Client: What chemical problem does this site pose?

Consultant: The target, an AAA+ ATPase domain-containing protein from Betaproteobacteria, offers two kinds of surface. An exposed strand edge has backbone groups available for hydrogen bonding, while a neighbouring helix mixes oily and polar side chains. Our 67-residue minibinder has to fit both. Every structure here is computed, and so is every verdict on whether binding rises, falls or holds.

Client: The target sequence is: MTWIRRQQNLIIQGATGVGKTWLACAFGQQACRLKMPVLFYRASDLYGAITESLLDGSLPALKLSLSKPSLLILDDLGLGEMNQHASQFLLDVIDRRMRTGSLLITTQYPTDQWHGFFPDPTLADAILDRVVHQSHRLSLKGESMRKTMARKKMQSS

The starting binder is: MKKLLDLEVDFDSEEVKKEGKKRGKKIFEENKKESEEMFKHPPVIDLEKPYRALYIAEKIMKLIDKN

A model of the two together, with the target as the first chain:
């Protein structure tokens, strides 16, 4: 796990259902086996946590908890989900983690579309510059899920 | 000094499937208790995808370590 000790990041890009979360968890499991603290958040759950922490005044505690682990995994980062406040909070976390930890990000979008994740192009540029500059990139493929999308059993709630 | 990877990875390749099946059988038997605690529900042993992911992660880490 030398990439974590080097504070390098890992980006896993690929279509929904091709194994991105499985691979992110595999990297997380390997870090845990080497006794490196790991924190996993789905991007939507992180947005919820930021919103709740703003309302109840616990935002500093959340920021600290996100800054401590050797590896922070953000799963399923997507378009248009972050408002200005959440985006600024994420940038603050990324800044605090520089030289102390690594990010693993999974998304279905290539990095040239990541500006759409954030409402402000300047904020988006700041985040991208910090995350992508020191990142390994994996483009994960596995198209078998599209061939099985006629299975109605997978759409039951 | 270190080179950053930019790779395409096929989760469904024959090599990855073969290793996923092989490792899934081995790792399941070696790590029954640890796996249950880590996931709260063990991955079903008939799902090889977690073990494909472990094989891929191991290969990627070796490539990163090489420079």
């Amino acid at each position: 796990m030398t990439w974590i000790r080097r504070q390098q990041n890992l980006i896993i890009q690929g279509a929904t259902g091709v194994g991105k979360t499985w691979l992110a968890c595999a990297f997380g499991q390997q870090a845990c086996r080497l006794k490196m603290p790991v924190l996993f958040y789905r991007a939507s759950d992180l947005y919820g946590a930021i919103t709740e922490s703003l309302l109840d005044g616990s935002l500093p505690a959340l920021k600290l908890s996100l800054s401590k682990p050797s590896l922070l995994i953000l799963d399923d980062l997507g378009l248009g989900e972050m408002n200005q406040h959440a985006s600024q909070f994420l940038l603050d976390v990324i800044d605090r983690r520089m030289r102390t930890g690594s990010l693993l990000i999974t998304t279905q979008y290539p990095t040239d579309q990541w500006h759409g994740f954030f409402p402000d192009p300047t904020l988006a540029d700041a985040i991208l510059d910090r995350v992508v500059h020191q990142s390994h990139r994996l483009s994960l493929k596995g198209e078998s899920m599209r061939k099985t999308m006629a299975r109605k059993k997978m759409q039951s709630s | 000094m270190k080179k950053l990877l930019d790779l395409e990875v096929d989760f469904d390749s024959e090599e990855v499937k073969k290793e996923g099946k092989k490792r899934g059988k081995k790792i399941f038997e070696e790590n029954k208790k640890e796996s249950e605690e880590m996931f709260k529900h063990p991955p079903v042993i008939d799902l090889e995808k977690p073990y494909r992911a472990l094989y891929i992660a191991e290969k990627i880490m070796k490539l990163i370590d090489k420079n």

How do they meet?

Consultant: Binder residues 5 to 9 pair with the target's strand around R137 and S139, and the binder's third helix lies across target W22, L23, A26 and F27. Each trial is compared with the template, meaning the best design so far.

Client: Take L to P at position 4, where the binder's loop leucine touches target Q8, Q134, S135 and H136. Is binding preserved, improved or reduced?

Consultant: Preserved, by prediction, and the template stays. Proline only grazes S135 and H136, but the binder's M1 moves against Q8, Q134 and S135, perhaps compensating.

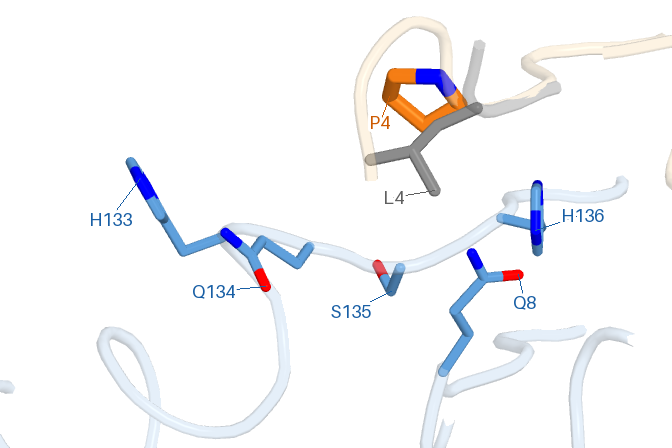
L to P at position 4 near target Q8, Q134, S135 and H136, with the old side chain gray, the new one orange and target residues blue. These views use one predicted model apiece and draw its polar contacts as dashes; only those that persist from model to model count as bonds in the text.

Client: Next come A to M at position 53 and A to L at position 57. In the third helix, the first alanine faces target W22 and L23, the second A26 and F27. Does the pair gain affinity?

Consultant: No, predicted affinity falls, and we drop both. No reliable bound arrangement emerges. Larger side chains probably hold the helices apart, though either replacement could be responsible.

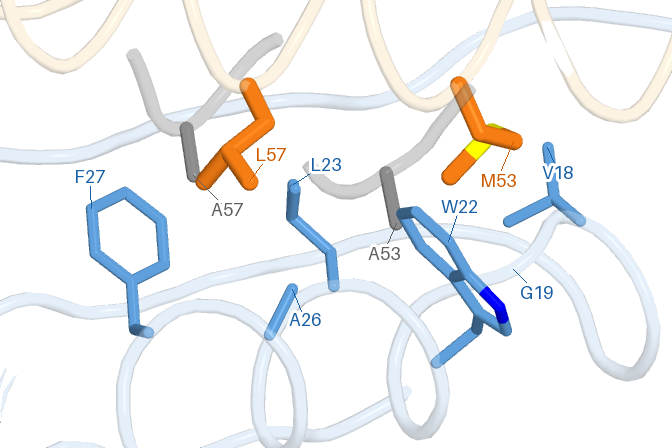
A to M at position 53 and A to L at position 57, with target W22, L23, A26 and F27.

Client: With K to E at position 2, we replace a lysine lying against the target's similarly charged R6. Is this predicted to be the better binder?

Consultant: No, comparable, so we keep lysine. Glutamate forms a salt bridge with R6 and a hydrogen bond to target Q8. At a presumably mobile chain end, these may barely repay the cost of displacing water.

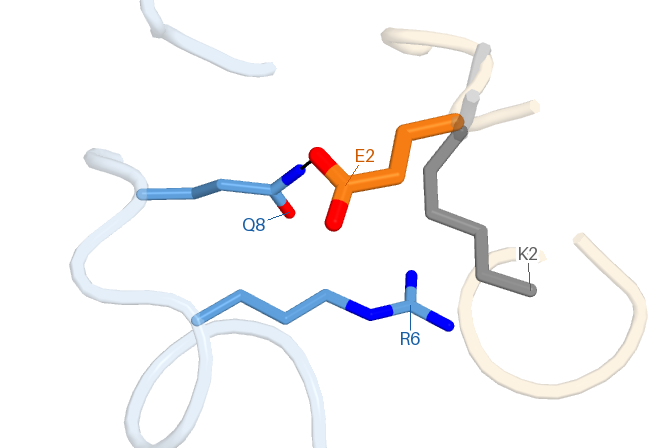
K to E at position 2, with target R6 and Q8.

Client: What is the net effect of L to F at position 4, the leucine against target Q8 and Q134 to H136?

Consultant: No net effect is predicted, and leucine remains. Phenylalanine touches the same residues, suggesting that this largely polar patch offers little reward for extra hydrophobic bulk.

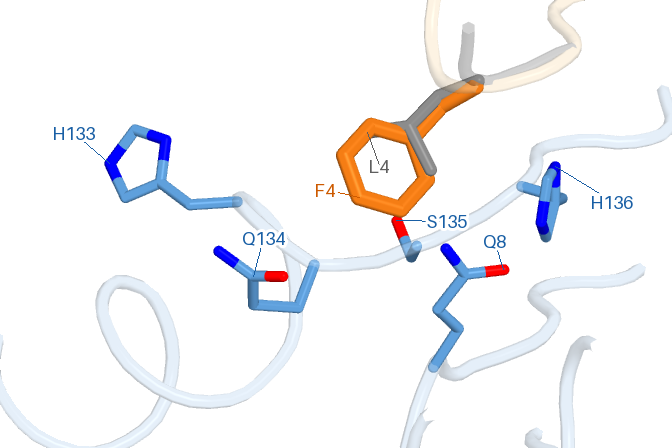
L to F at position 4, with target Q8, Q134, S135 and H136.

Client: The binder's second helix carries a histidine with no steady target contact. Does H to Y at position 41 hurt binding?

Consultant: No, it is predicted to help greatly, and this becomes the template. Tyrosine reaches target W22, C25 and Q29. Elsewhere, binder E30 forms a salt bridge with target R33, and binder N31 hydrogen-bonds to target Q29 and Q30. The larger ring plausibly draws this part of the binder into the interface.

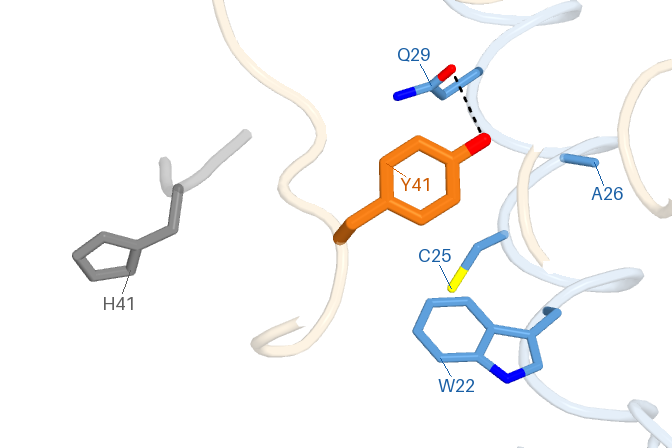
H to Y at position 41, with target W22, C25 and Q29 and the old binder overlaid on the new pose.

Client: Now E to K at position 48 and I to V at position 60. The glutamate has no steady partner, while the isoleucine touches target F27 and L138. Is the interaction likely to be reinforced?

Consultant: Yes, the prediction improves, and both enter the template. Lysine just brushes target W22. Valine keeps F27 and L138, and binder L7 and V9 now reach L138 too, although some hydrogen bonds disappear elsewhere. A smaller side chain may let the strand settle closer, but neither replacement is tested alone.

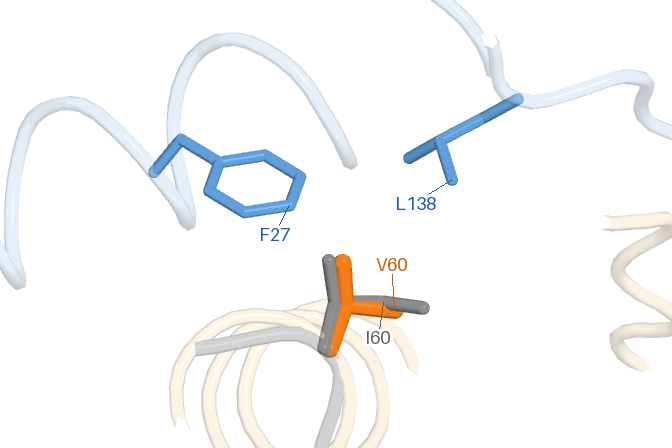
I to V at position 60, with target F27 and L138.

Client: The binder's L54 rests against target A26 and Q29. Is binding preserved, improved or reduced after L to V at position 54?

Consultant: Reduced, in the model, so leucine stays. Valine retains A26 but loses Q29. It probably lacks the reach, and its branching next to the backbone suits a helix less well.

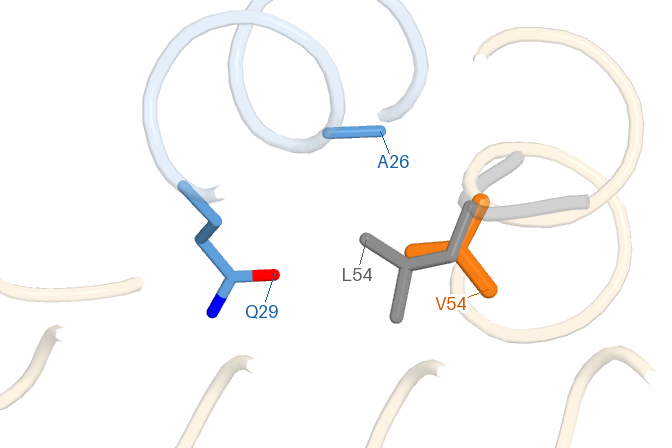
L to V at position 54, with target A26 and Q29.

Client: Does F to M at position 11 gain affinity? That loop phenylalanine touches target G19 and L140.

Consultant: No, predicted affinity is unchanged, as is the template. Methionine loses G19 but keeps L140, so a flexible hydrophobic chain seems an adequate substitute for the ring.

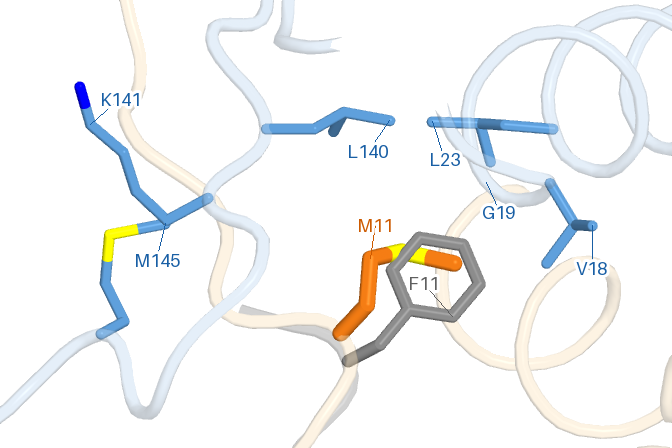
F to M at position 11, with target G19 and L140.

Client: Consider L to V at position 4, N to E at position 31 and D to E at position 65. The old residues touch target Q134 to H136, R33 and T2, respectively. Is this the better binder?

Consultant: No, it is predicted to be far worse, and we discard it. Valine keeps leucine's partners, E31 touches target Q29 and R33, and E65 only skims target M1, T2 and R6. Binder E34 loses target C32, R33 and K35, which might reflect repulsion from the new E31, but the cause cannot be isolated.

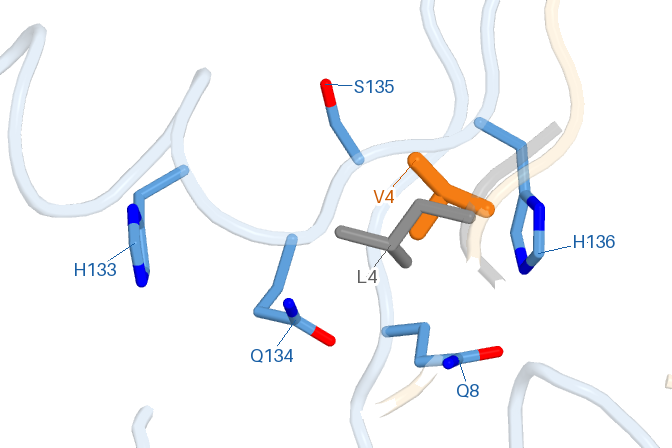
L to V at position 4, with target Q134, S135 and H136.

Client: What is the net effect of V to T at position 44, a binder loop residue without steady target contact?

Consultant: A predicted net gain, giving a new template. Threonine touches target W22, while binder N31 and S35 hydrogen-bond to target R33 and Q29, and binder M38 reaches target C25. Exchanging a methyl for a hydroxyl may suit a partly exposed loop and help seat the adjoining helix.

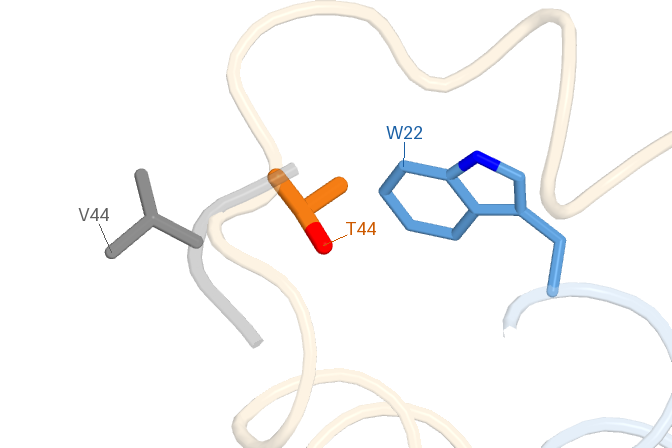
V to T at position 44, with target W22 and the old binder overlaid on the new pose.

Client: The binder's P42 lies against target T21, W22 and C25. Does P to A at position 42 hurt?

Consultant: Yes, it hurts predicted binding, so proline stays. Alanine leaves those partners and merely grazes target F40. Binder S35 loses its bond to Q29, and M38 loses C25. In this template, proline's rigid ring may keep the loop in place.

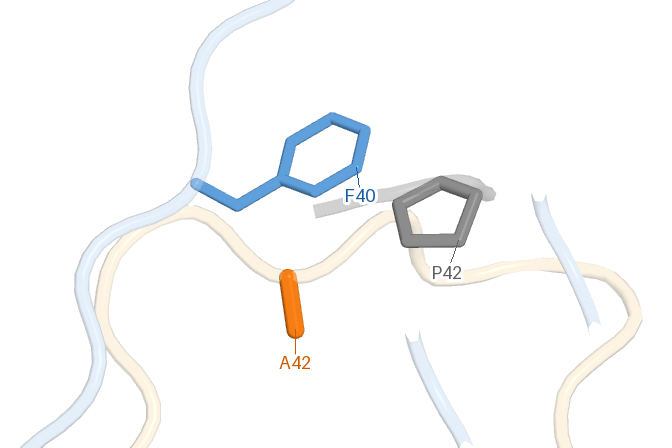
P to A at position 42, with target F40 and the old binder overlaid on the new pose.

Client: Take L to A at position 4, P to A at position 43 and M to I at position 61. Leucine touches target Q134 to H136, proline brushes W22, and methionine meets the target's M1 and Q30. Is the interaction likely to be reinforced?

Consultant: No, it is predicted to weaken, and none is kept. A4 makes only faint contact, A43 has no steady partner, and I61 adds target F27. The binder shifts, with its M38 leaving target C25 and G28. That may outweigh the added contact, though no single replacement can be blamed.

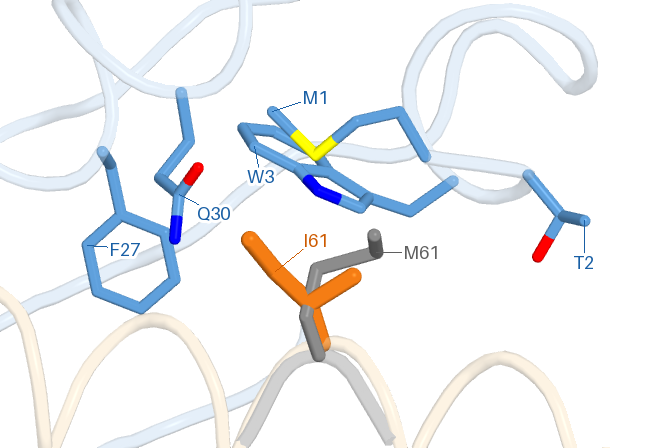
M to I at position 61, with target M1, F27 and Q30.

Client: Binder S35 hydrogen-bonds to target Q29. Is binding preserved, improved or reduced after S to I at position 35?

Consultant: Predicted binding is reduced, and serine remains. Isoleucine touches Q29, but its side chain cannot hydrogen-bond, and binder N31 and E34 lose interactions with target R33. A small polar group seems to fit better here.

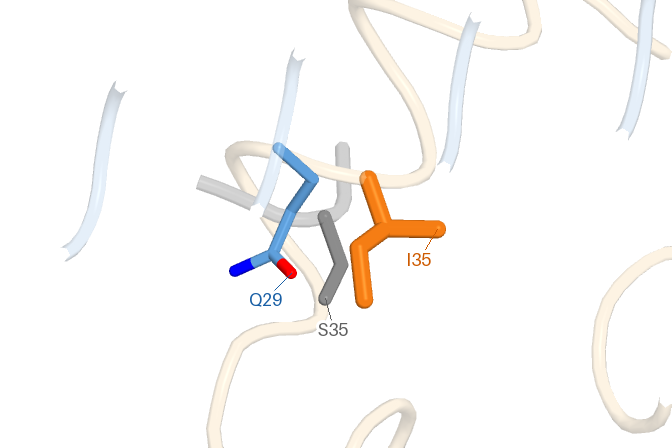
S to I at position 35, with target Q29.

Client: Now combine P to A at position 42, P to T at position 50 and R to K at position 52. P42 touches target T21, W22 and C25, P50 touches W22, and R52 has no steady partner. Does affinity rise?

Consultant: Yes, predicted affinity improves, and all three join the template. A42 touches W22, T50 brushes it, and K52 still has no steady contact. Binder P43 and D46 now rest against W22, while T44 leaves it. Since the alanine alone was unfavorable, its effect evidently depends on its companions. Removing both prolines may let the loop resettle.

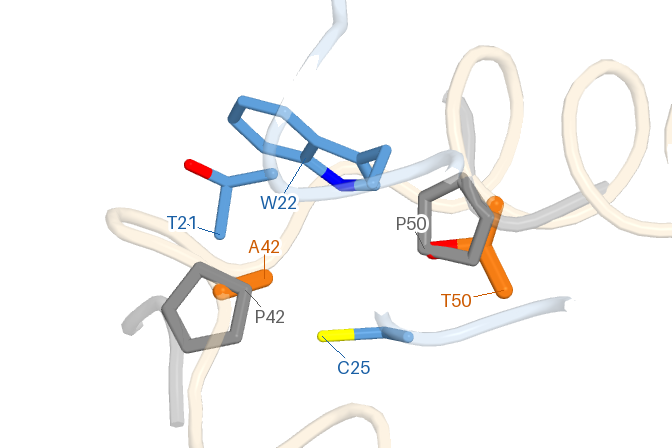
P to A at position 42 and P to T at position 50, with target T21, W22 and C25.

Client: Try D to E at position 6 with A to V at position 42. The aspartate grazes target R137, and the alanine touches W22. Is this the better binder?

Consultant: No, it is predicted worse, and the template stands. Glutamate makes fuller contact with R137, but valine has no steady partner, and binder S35 and M38 lose their links to target Q29 and C25. Disturbance around the loop may be the cost.

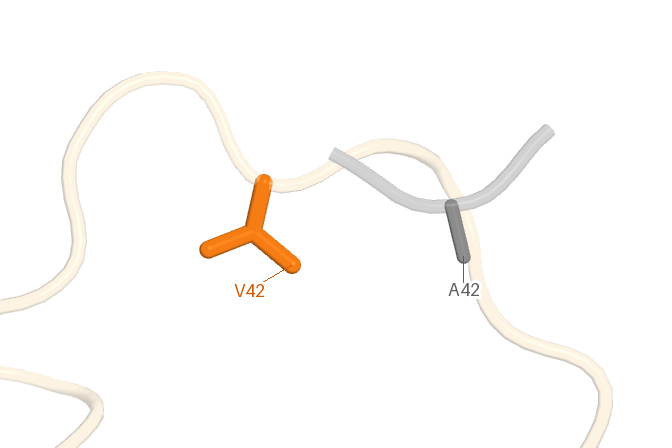
A to V at position 42, with the old binder overlaid on the new pose and no target residue close enough to draw.

Client: What is the net effect of L to N at position 4, Y to F at position 41 and A to H at position 42? At present, these touch target Q134 to H136, F40 and W22, respectively.

Consultant: A large predicted loss, so we keep none. The binder shifts: asparagine hydrogen-bonds to target R137, phenylalanine meets the target's L39 and Y41, and histidine touches C25 and bonds to Q29. Binder L5 loses its backbone bond to target H136, and S35 its bond to Q29. The new bonds seem to come at the expense of existing ones, but the replacements cannot be judged separately.

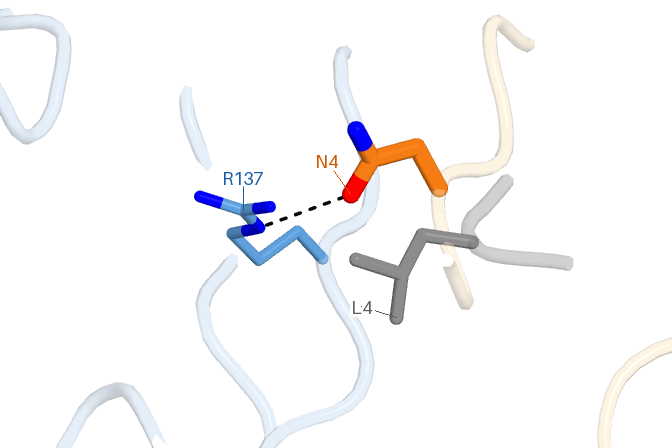
L to N at position 4, with target R137 and the old binder overlaid on the new pose.

Client: Does A to V at position 42 hurt by itself, replacing the alanine against target W22?

Consultant: Yes, predicted binding suffers, and alanine stays. Valine leaves W22, only skimming target C25 and F40, and binder N31, S35 and M38 lose interactions. Its branched shape probably fits this loop poorly, which could also explain the loss when it accompanies the glutamate at position 6.

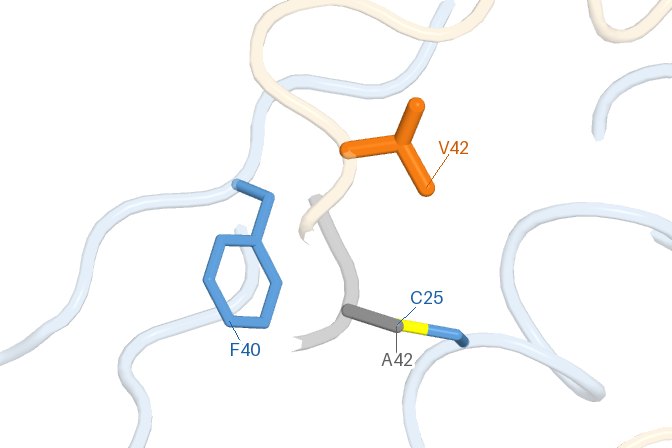
A to V at position 42, with target C25 and F40 and the old binder overlaid on the new pose.

Client: Which design is best overall?

Consultant: The one carrying Y41, A42, T44, K48, T50, K52 and V60. It has a confidently modelled interface and is predicted to bind far better than the start. Its sequence is: MKKLLDLEVDFDSEEVKKEGKKRGKKIFEENKKESEEMFKYAPTIDLKKTYKALYIAEKVMKLIDKN

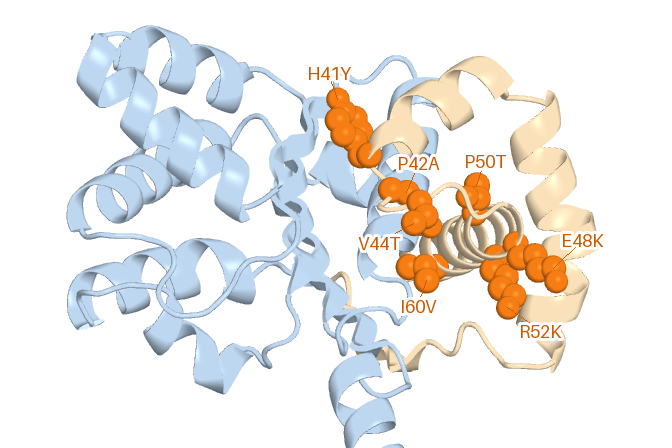
The final complex, with the target pale blue, the binder pale orange and side chains that differ from the start as orange spheres.

Client: So what does this target want from a binder?

Consultant: The predicted interface rests on backbone pairing from binder L5, L7 and V9 to the target's H136 to K141 stretch, beside a hydrophobic helical face. There the predictions favor keeping small alanines at 53 and 57 and leucine's reach at 54, with V60 against target F27 and L138.

They also favor engaging the second helix, with tyrosine at 41, a small hydrogen-bonding residue at 35 for target Q29, and M38 and F39 against target C25. The following loop does best with threonine at 44 and with A42 accompanied by T50 and K52, gathering around target W22.

Binder positions 2, 4 and 11 tolerate the single replacements tried, without predicted gain. The predictions argue against enlarging 53 and 57 together, shortening 54, and placing isoleucine at 35 or valine at 42.